# Nanobody mutations against a nucleotidyltransferase domain-containing protein

The target is a nucleotidyltransferase domain-containing protein from Geosporobacter subterraneus.

Target sequence: MMNNSENKPISKELNQYQTIPLIIDVIIKQVDPQKIILFGSCAKRYISKNSDIDLCVVIDEIQSPKHKRKMKISLLEKLLQITEHEVDILICSKEEWEKNHKDKSTFIGKIAGEGELIYGR

Starting nanobody (both chains are numbered sequentially): QVQLQESGGGLVQAGGSLRLSCAASGNTSSIAFMGWYRQAPGKEREFVAGILYQLPLYADSVKGRFTISRDNAKNTVYLQMNSLKPEDTAVYYCAAVDASTRKSYWGQGTQVTVSS

Computed backbone of the complex, before any changes:
């Protein structure tokens, strides 16, 4: 808008909710996920300045633990270019999700029960 | 390019209600977040309420009193503000984020004044 200082953005630039769409776009373009679930404090509809952005990213296949680690590192490197907020990414396969999402004793099952689906194809 | 136009601000007595509107125009097909921020004199701009994709979100200070809604056909977001208090007095700004271009947009603001 104008160069009026009263119209400047929040002193922390963007809060987590404004940043999440930018993060989702990077994830979609990089790994073409089946779904993305927001969980943790952002999904509970309250945040502080230092709240983490917690995302579960479900992909069609994971070939190996090494493949998963490389994918996660590549994503985190790109995300450092667009946000200062701490982003935690859990990557799981469609198979892992289907096995566990109804089982509350698993981490995936807790995410399915507490999280919010924000992208799906 | 996206333009945001706020409306609905004004003067109201404590306990009263106002409804703010923010209409988005231009290339709006990739808008993934729309919401409201406010700034009182001498204070930092703070989040009030927003819709992230389909998820409505509220600051703790307005939860239960304010309701955000969206009319997708009109690319417009509404903030229904009930049980207004003097501390709600601020300039209210609409914000939007386009996920595909990664750009943020801000409206010019609308004044809300709650008298005691």
């Amino acid at each position: 808008m104008m160069n009026n200082s009263e119209n400047k953005p929040i002193s922390k630039e963007l809060n987590q909710y404004q940043t999440i769409p930018l993060i989702i776009d990077v994830i979609i373009k990089q790994v073409d996920p089946q779904k993305i679930i927001l969980f943790g404090s952002c999904a509970k509809r309250y945040i502080s300045k230092n709240s983490d952005i917690d995302l579960c990213v479900v992909i069609d296949e994971i070939q190996s633990p090494k493949h998963k680690r490389k994918m996660k590192i590549s994503l985190l490197e790109k995300l450092l270019q667009i946000t200062e907020h701490e982003v935690d990414i859990l990557i799981c396969s469609k198979e892992e999700w289907e096995k566990n999402h109804k089982d509350k004793s698993t981490f995936i099952g807790k995410i399915a029960g507490e999280g919010e689906l924000i992208y799906g194809r | 390019q996206v333009q945001l136009q706020e409306s609905g601000g004004g003067l109201v007595q404590a306990g009263g209600s106002l409804r703010l509107s923010c209409a988005a125009s231009g290339n709006t097909s990739s808008i993934a977040f729309m919401g409201w921020y406010r700034q009182a004199p001498g204070k930092e701009r703070e989040f009030v309420a927003g819709i992230l994709y389909q998820l409505p979100l509220y600051a703790d200070s307005v939860k239960g009193r304010f309701t955000i809604s969206r009319d997708n056909a009109k690319n417009t977001v509404y903030l229904q503000m009930n049980s207004l208090k003097p501390e709600d007095t601020a300039v209210y700004y609409c914000a939007a984020v386009d996920a595909s271009t990664r750009k943020s947009y801000w409206g010019q603001g609308t004044q809300v004044t709650v008298s005691s």

All structures and binding outcomes here are a computer model's predictions, not measurements.

## The CDR loops and the target's helical face

The first variant, K103Q in CDR3, left predicted binding essentially unchanged, so the starting design was kept. The lysine had no steady contact, and the glutamine only grazed target N7 and K8, suggesting that little depended on this side chain.

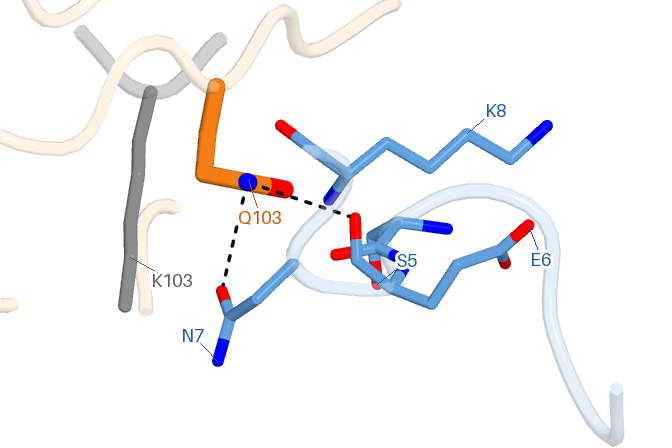
K103Q near target S5, E6, N7 and K8, with the old side chain in gray, the new one in orange and target residues in blue. Throughout, dashed lines are the polar contacts of just the one model drawn; the description keeps to bonds found in a majority of the models.

With F33N/L52E, predicted affinity was far lower. F33 in CDR1 had rested against target Y17 and Q18, and L52 in CDR2 against I20 and P21. The model could not place the variant reliably. Polar groups may have been poor substitutes on this largely hydrophobic patch, though either mutation could have been responsible.

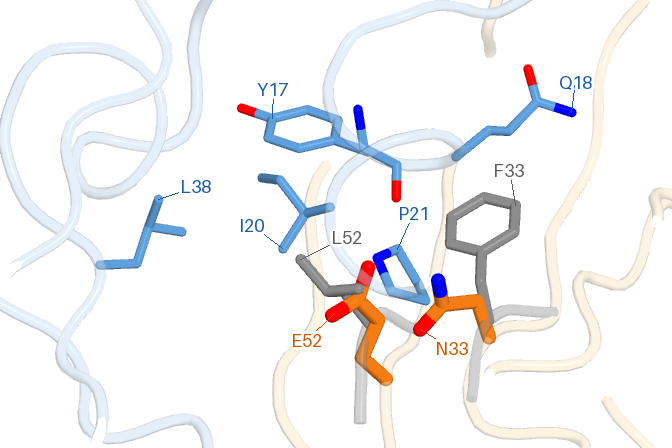
F33N/L52E laid onto the earlier pose, near target Y17, Q18, I20 and P21.

V97G, in CDR3, made computed binding go down sharply. The valine had nestled against target Q18, P21 and L22, and without it the binding mode was uncertain. Glycine has no side chain, so it probably left a gap against the helix and may have loosened the loop.

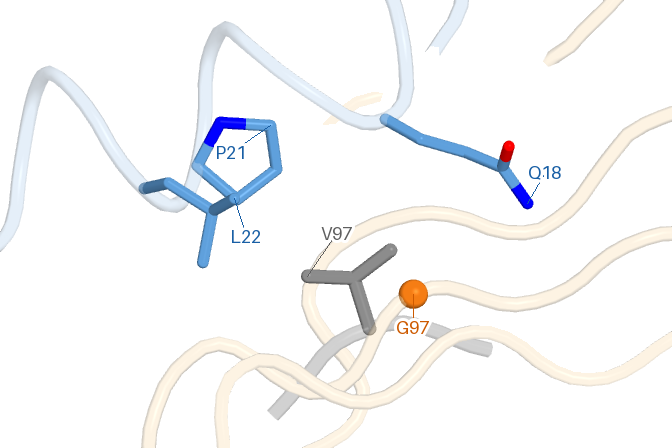
V97G beside target Q18, P21 and L22.

The CDR2 pair L55E/L57I underperformed in silico. L55 had lain against target E116, and L57 against Y17 and R45. No dependable pose emerged. Repulsion between the new glutamate and E116 was a plausible cause, but the pair did not isolate it.

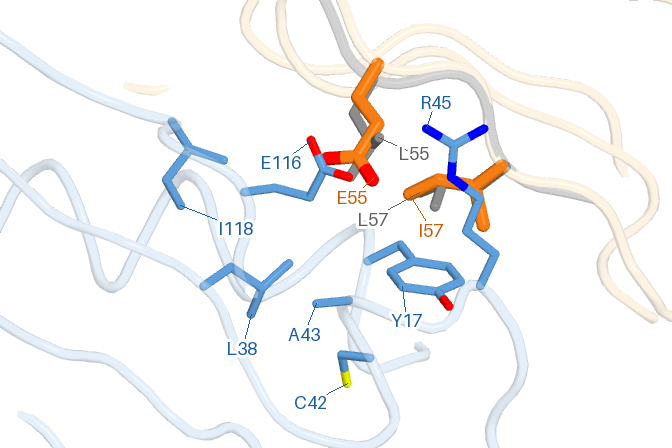
L55E/L57I laid onto the earlier pose, near target Y17, R45 and E116.

Y53F/A95Q was much less likely to bind, by the model. Y53 in CDR2 had covered target P21 and I24, while A95 in CDR3 had just brushed Q18. The variant's placement was unresolved, so losing the tyrosine hydroxyl could not be separated from possible crowding by the larger glutamine.

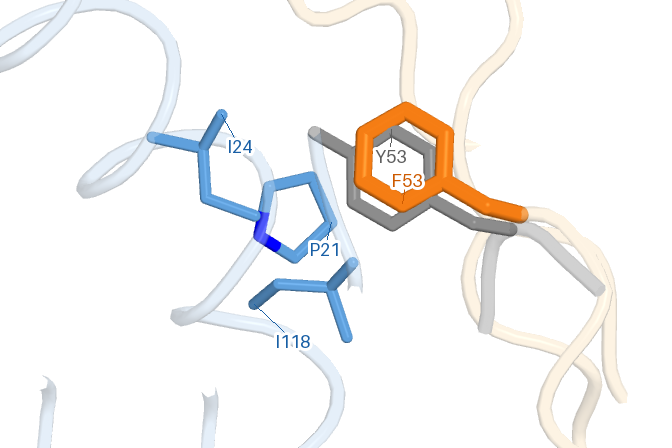
The Y53F mutation beside target P21, I24 and I118.

Predicted binding was weaker with V97I, which also left the pose in doubt. Isoleucine is valine with one extra carbon, still branched and hydrophobic. Taken with the glycine result, this suggested that the space against target Q18, P21 and L22 suited valine's size closely.

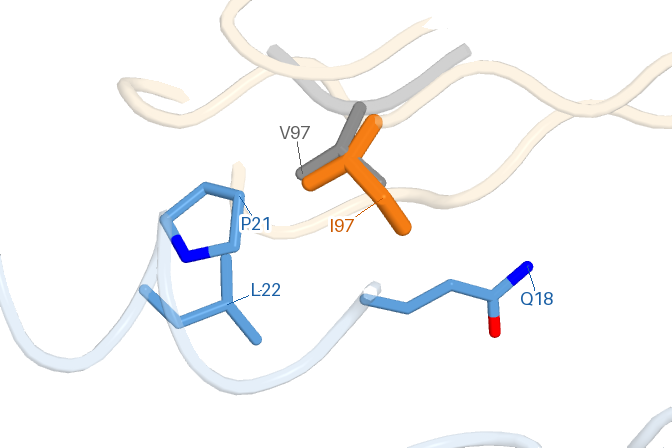
V97I beside target Q18, P21 and L22.

A32V/V97L lowered predicted affinity. A32 in CDR1 and V97 had both touched target P21, and enlarging them gave no convincing complex. This agreed with a tight fit at binder position 97, although the new valine at 32 could also have interfered.

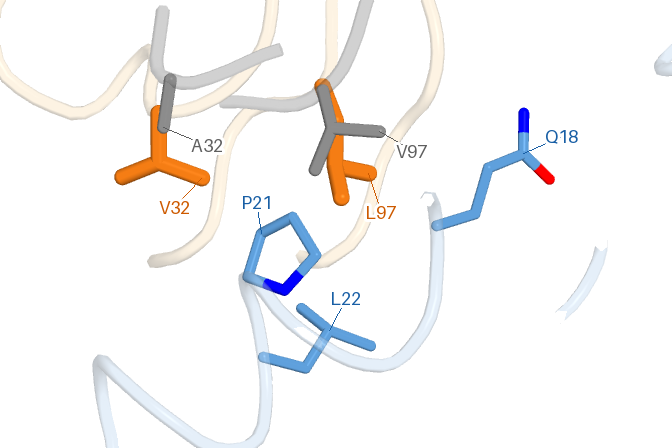
A32V/V97L near target Q18, P21 and L22.

Computed binding went down with R102V in CDR3. The arginine had leaned on target L22 and formed a salt bridge with D25, despite lying near the like-charged K29. The variant had no trustworthy pose, but a short, neutral valine would presumably have lacked both the reach and the charge for those contacts.

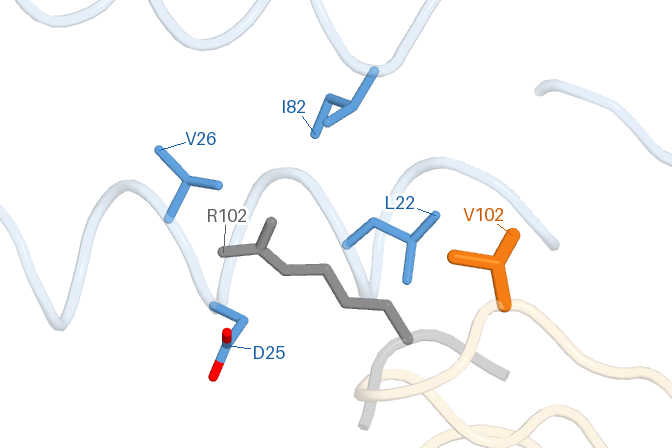
R102V near target L22, D25, V26 and I82.

For L55D/A99R, predicted binding was much weaker, and the model settled on no clear arrangement. An acid again replaced the leucine beside target E116, while a long, charged arginine replaced the CDR3 alanine that had sat on P21. Repulsion, crowding or both could have been at work, and the starting design remained the best so far.

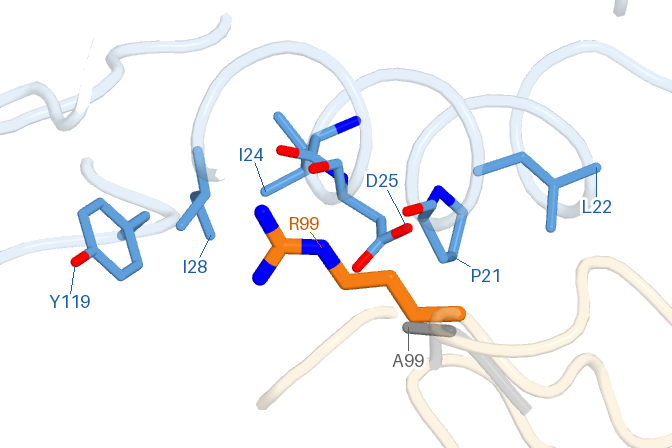
The A99R mutation laid onto the earlier pose, near target P21, L22 and D25.

## The CDR2 and CDR3 contacts

L52I raised predicted affinity greatly and became the best design so far. Leucine had touched target I20 and P21. Isoleucine, the same size but branched nearer the backbone, kept these and added Y17 and I118.

The pose shifted as well. Binder Y53 reached target I28, and binder Q54 met Y119 and formed a backbone-to-backbone hydrogen bond with I118. In exchange, binder A32 left target P21, F33 left Q18, and Y37 lost its hydrogen bond to Q18. The new shape apparently let CDR2 grip the target's helix and its C-terminal strand together.

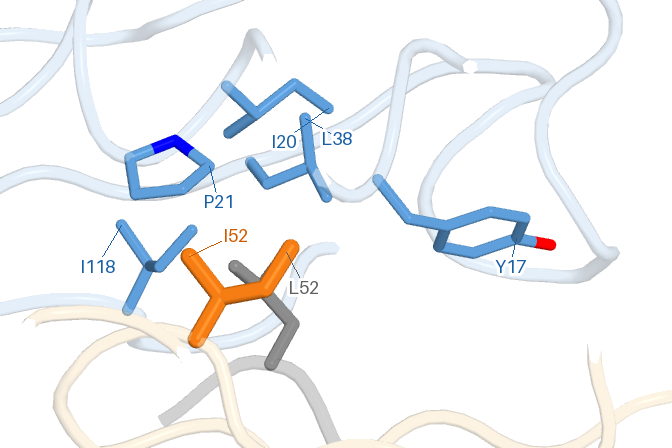
L52I among target Y17, I20, P21, L38 and I118.

Added to that design, R102E/Y105R fell far behind in silico and could not be positioned with confidence. In the shifted pose, binder R102 had lain along target L22 and I82, while Y105 had only skimmed N4. A glutamate may have been unwelcome near those hydrophobic residues and the acidic D25, though the new arginine could have contributed.

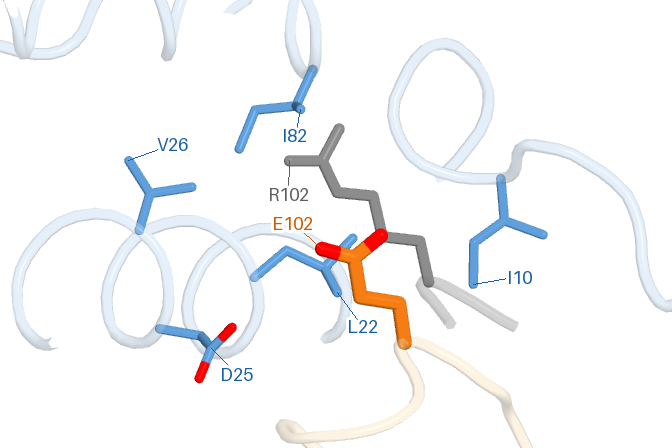
The R102E mutation near target L22, D25 and I82.

Predicted binding was stronger with A99V/S104T, and both CDR3 mutations were carried forward. A99 had by then contacted only target D25, whereas valine also reached P21 and L22. T104 kept the serine's hydrogen bond to target Q18 and packed against that residue too. Each small enlargement seemed to fill spare room, but their separate contributions were unknown.

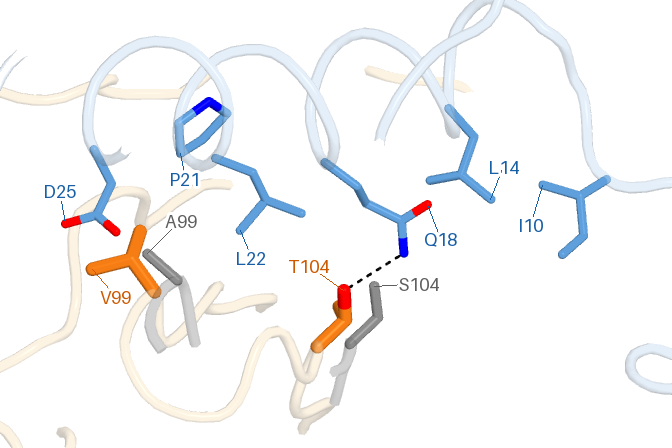
A99V/S104T beside target Q18, P21, L22 and D25.

Y53N/L55Y sent computed binding steeply down. Binder Y53 had spanned target P21, I24, I28, I118 and Y119, a surface that asparagine hardly reached. L55 had fitted against target L38, E116 and I118, whereas tyrosine lay along L117 to G120 and hydrogen-bonded to the G120 backbone. Binder I52 lost P21 and I118, and Q54 lost its backbone bond to I118. New contacts, including binder D60 with target R45, apparently could not offset the disrupted CDR2 fit.

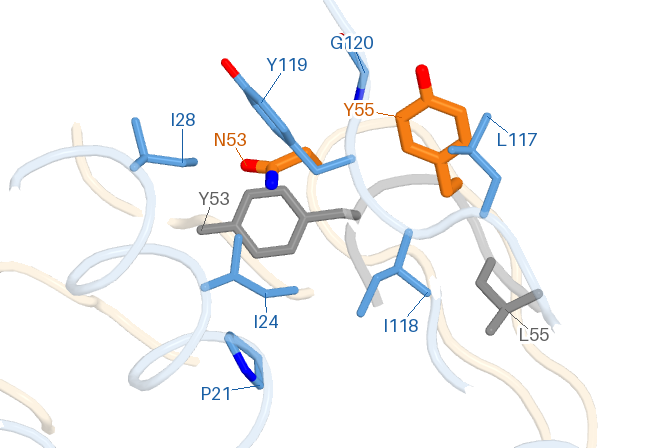
Y53N/L55Y near target P21, I24, I28 and L117 to G120.

## CDR1, CDR2 and the loop periphery

F33A/Q54I outperformed the best design so far in silico and replaced it. Binder F33 had been contacting only target P21, and alanine preserved that contact. I54 gave up the glutamine's contact with target Y119 and its hydrogen bond to the G120 backbone, but lay against L117 and I118 and kept the backbone bond to I118. Isoleucine favors an extended backbone and may have suited this strand pairing, although neither mutation was tested alone.

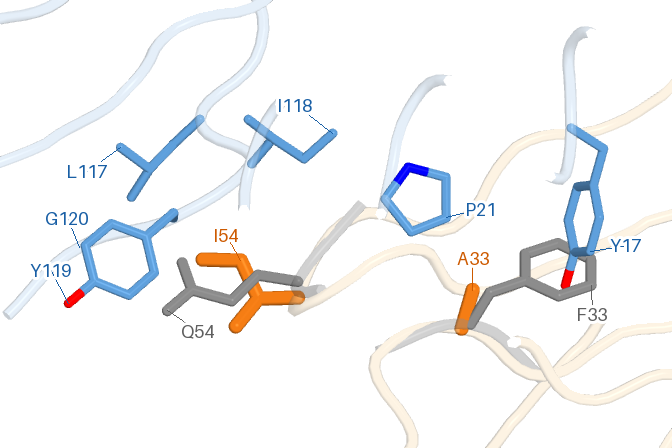
F33A/Q54I near target P21, L117, I118 and Y119.

With Y53A, predicted affinity was much lower. Where the tyrosine had bridged target P21, I24 and I28 to I118 and Y119, alanine made only a glancing contact with I118. Binder I54 also lost L117 and its backbone bond to I118, and framework K63 lost a hydrogen bond to the target K44 backbone. This single mutation suggested that the tyrosine braced the surrounding interface as well as burying surface itself.

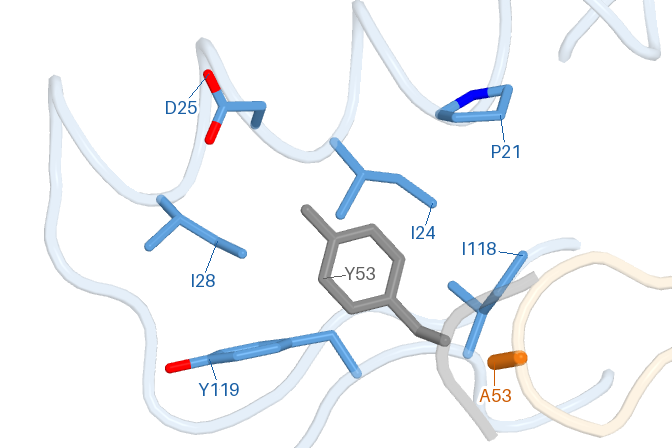
Y53A beside target P21, I24, I28, I118 and Y119.

I51L/I54Y was less likely to bind, by the model. Binder position 51 went from no steady contact to a faint one with target Y17. Y54 scarcely met target I118, losing the isoleucine's packing and backbone bond. Binder Y53 also slipped off target P21, L55 off L38, and K63 off K44. The bulky ring may have disturbed the strand pairing, or L51 may have reshaped the loop.

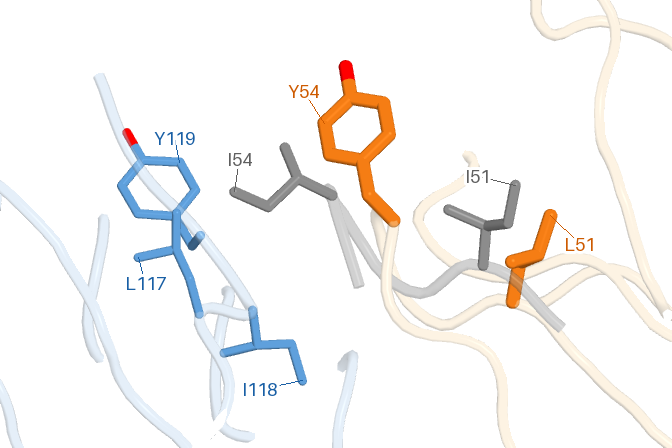
I51L/I54Y near target L117, I118 and Y119.

The CDR1 pair A33K/G35Y made predicted binding far weaker. A33 had sat on target P21, while G35 had no lasting contact. With the pose unresolved, the cause stayed uncertain: lysine may have put a charge against the proline, or tyrosine may not have fitted where glycine had been.

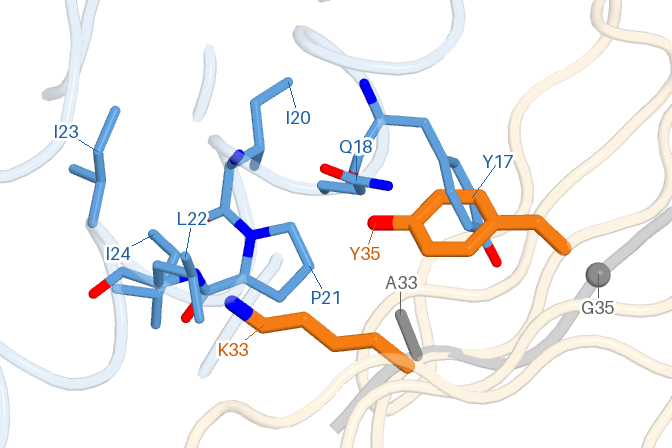
A33K/G35Y laid onto the earlier pose, near target Y17, Q18 and P21.

Computed binding held about level with L57I/K103Q, and neither mutation was kept. Binder position 57 traded light contacts with target C42 and R45 for packing against I47, while position 103 lost a marginal contact with N7. Both positions appeared peripheral in this pose. That hinted that L55E had been the costly half of L55E/L57I, although the pose had since changed.

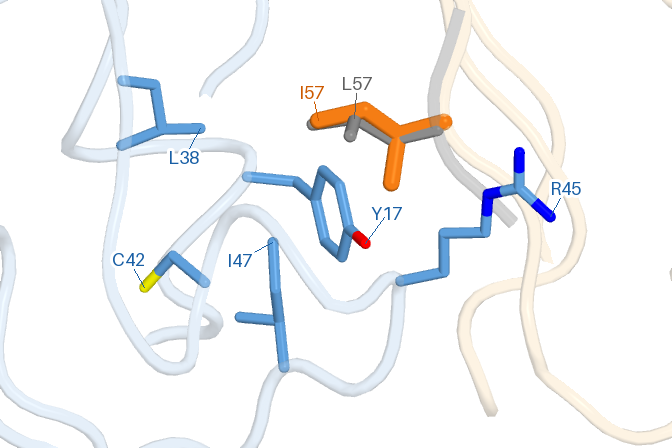
The L57I mutation near target C42, R45 and I47.

## The interface as a whole

The best design overall carried F33A/L52I/Q54I/A99V/S104T. Its predicted binding was far stronger than that of the starting nanobody, and its interface was modelled with confidence.

Final sequence: QVQLQESGGGLVQAGGSLRLSCAASGNTSSIAAMGWYRQAPGKEREFVAGIIYILPLYADSVKGRFTISRDNAKNTVYLQMNSLKPEDTAVYYCAAVDVSTRKTYWGQGTQVTVSS

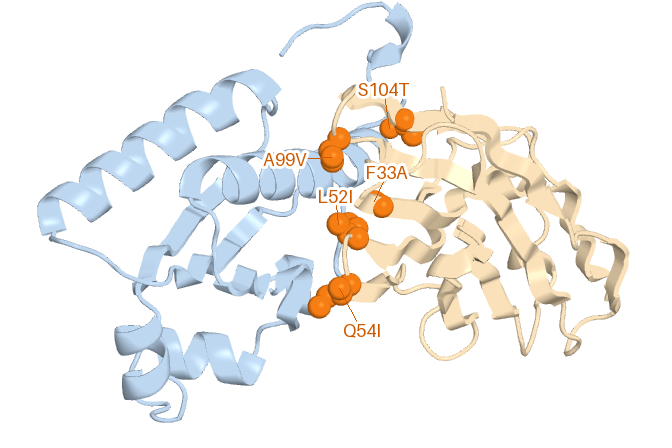
The final complex, with the target in pale blue, the nanobody in pale orange and the mutated side chains as orange spheres.

The predictions favored a binder whose hydrophobic CDR2 joined the target helix around P21 to the strand around I118. The clearest preferences were isoleucine at binder position 52, against target Y17, I20, P21 and I118, and a large aromatic tyrosine at 53, bridging helix and strand. The favored design also had I54 pairing its backbone with target I118, and L55 lying against L38, E116 and I118.

Along the helix, the model favored compact side chains on the binder: valine specifically at 97 and, on evidence from paired mutations, alanine at 33, valine at 99 and threonine at 104. It also favored keeping binder R102 over target L22. Framework residues completed the contact, with Y37 and W106 on target L14, F47 on Y17, D60 on Y46 and K63 at the K44 backbone.

The predictions argued against shrinking binder Y53 or changing the size of V97. Less certainly, since these mutations came in pairs, they disfavored acids at binder positions 52, 55 and 102, long positive side chains at 33 and 99, and tyrosine at 35, 54 or 55.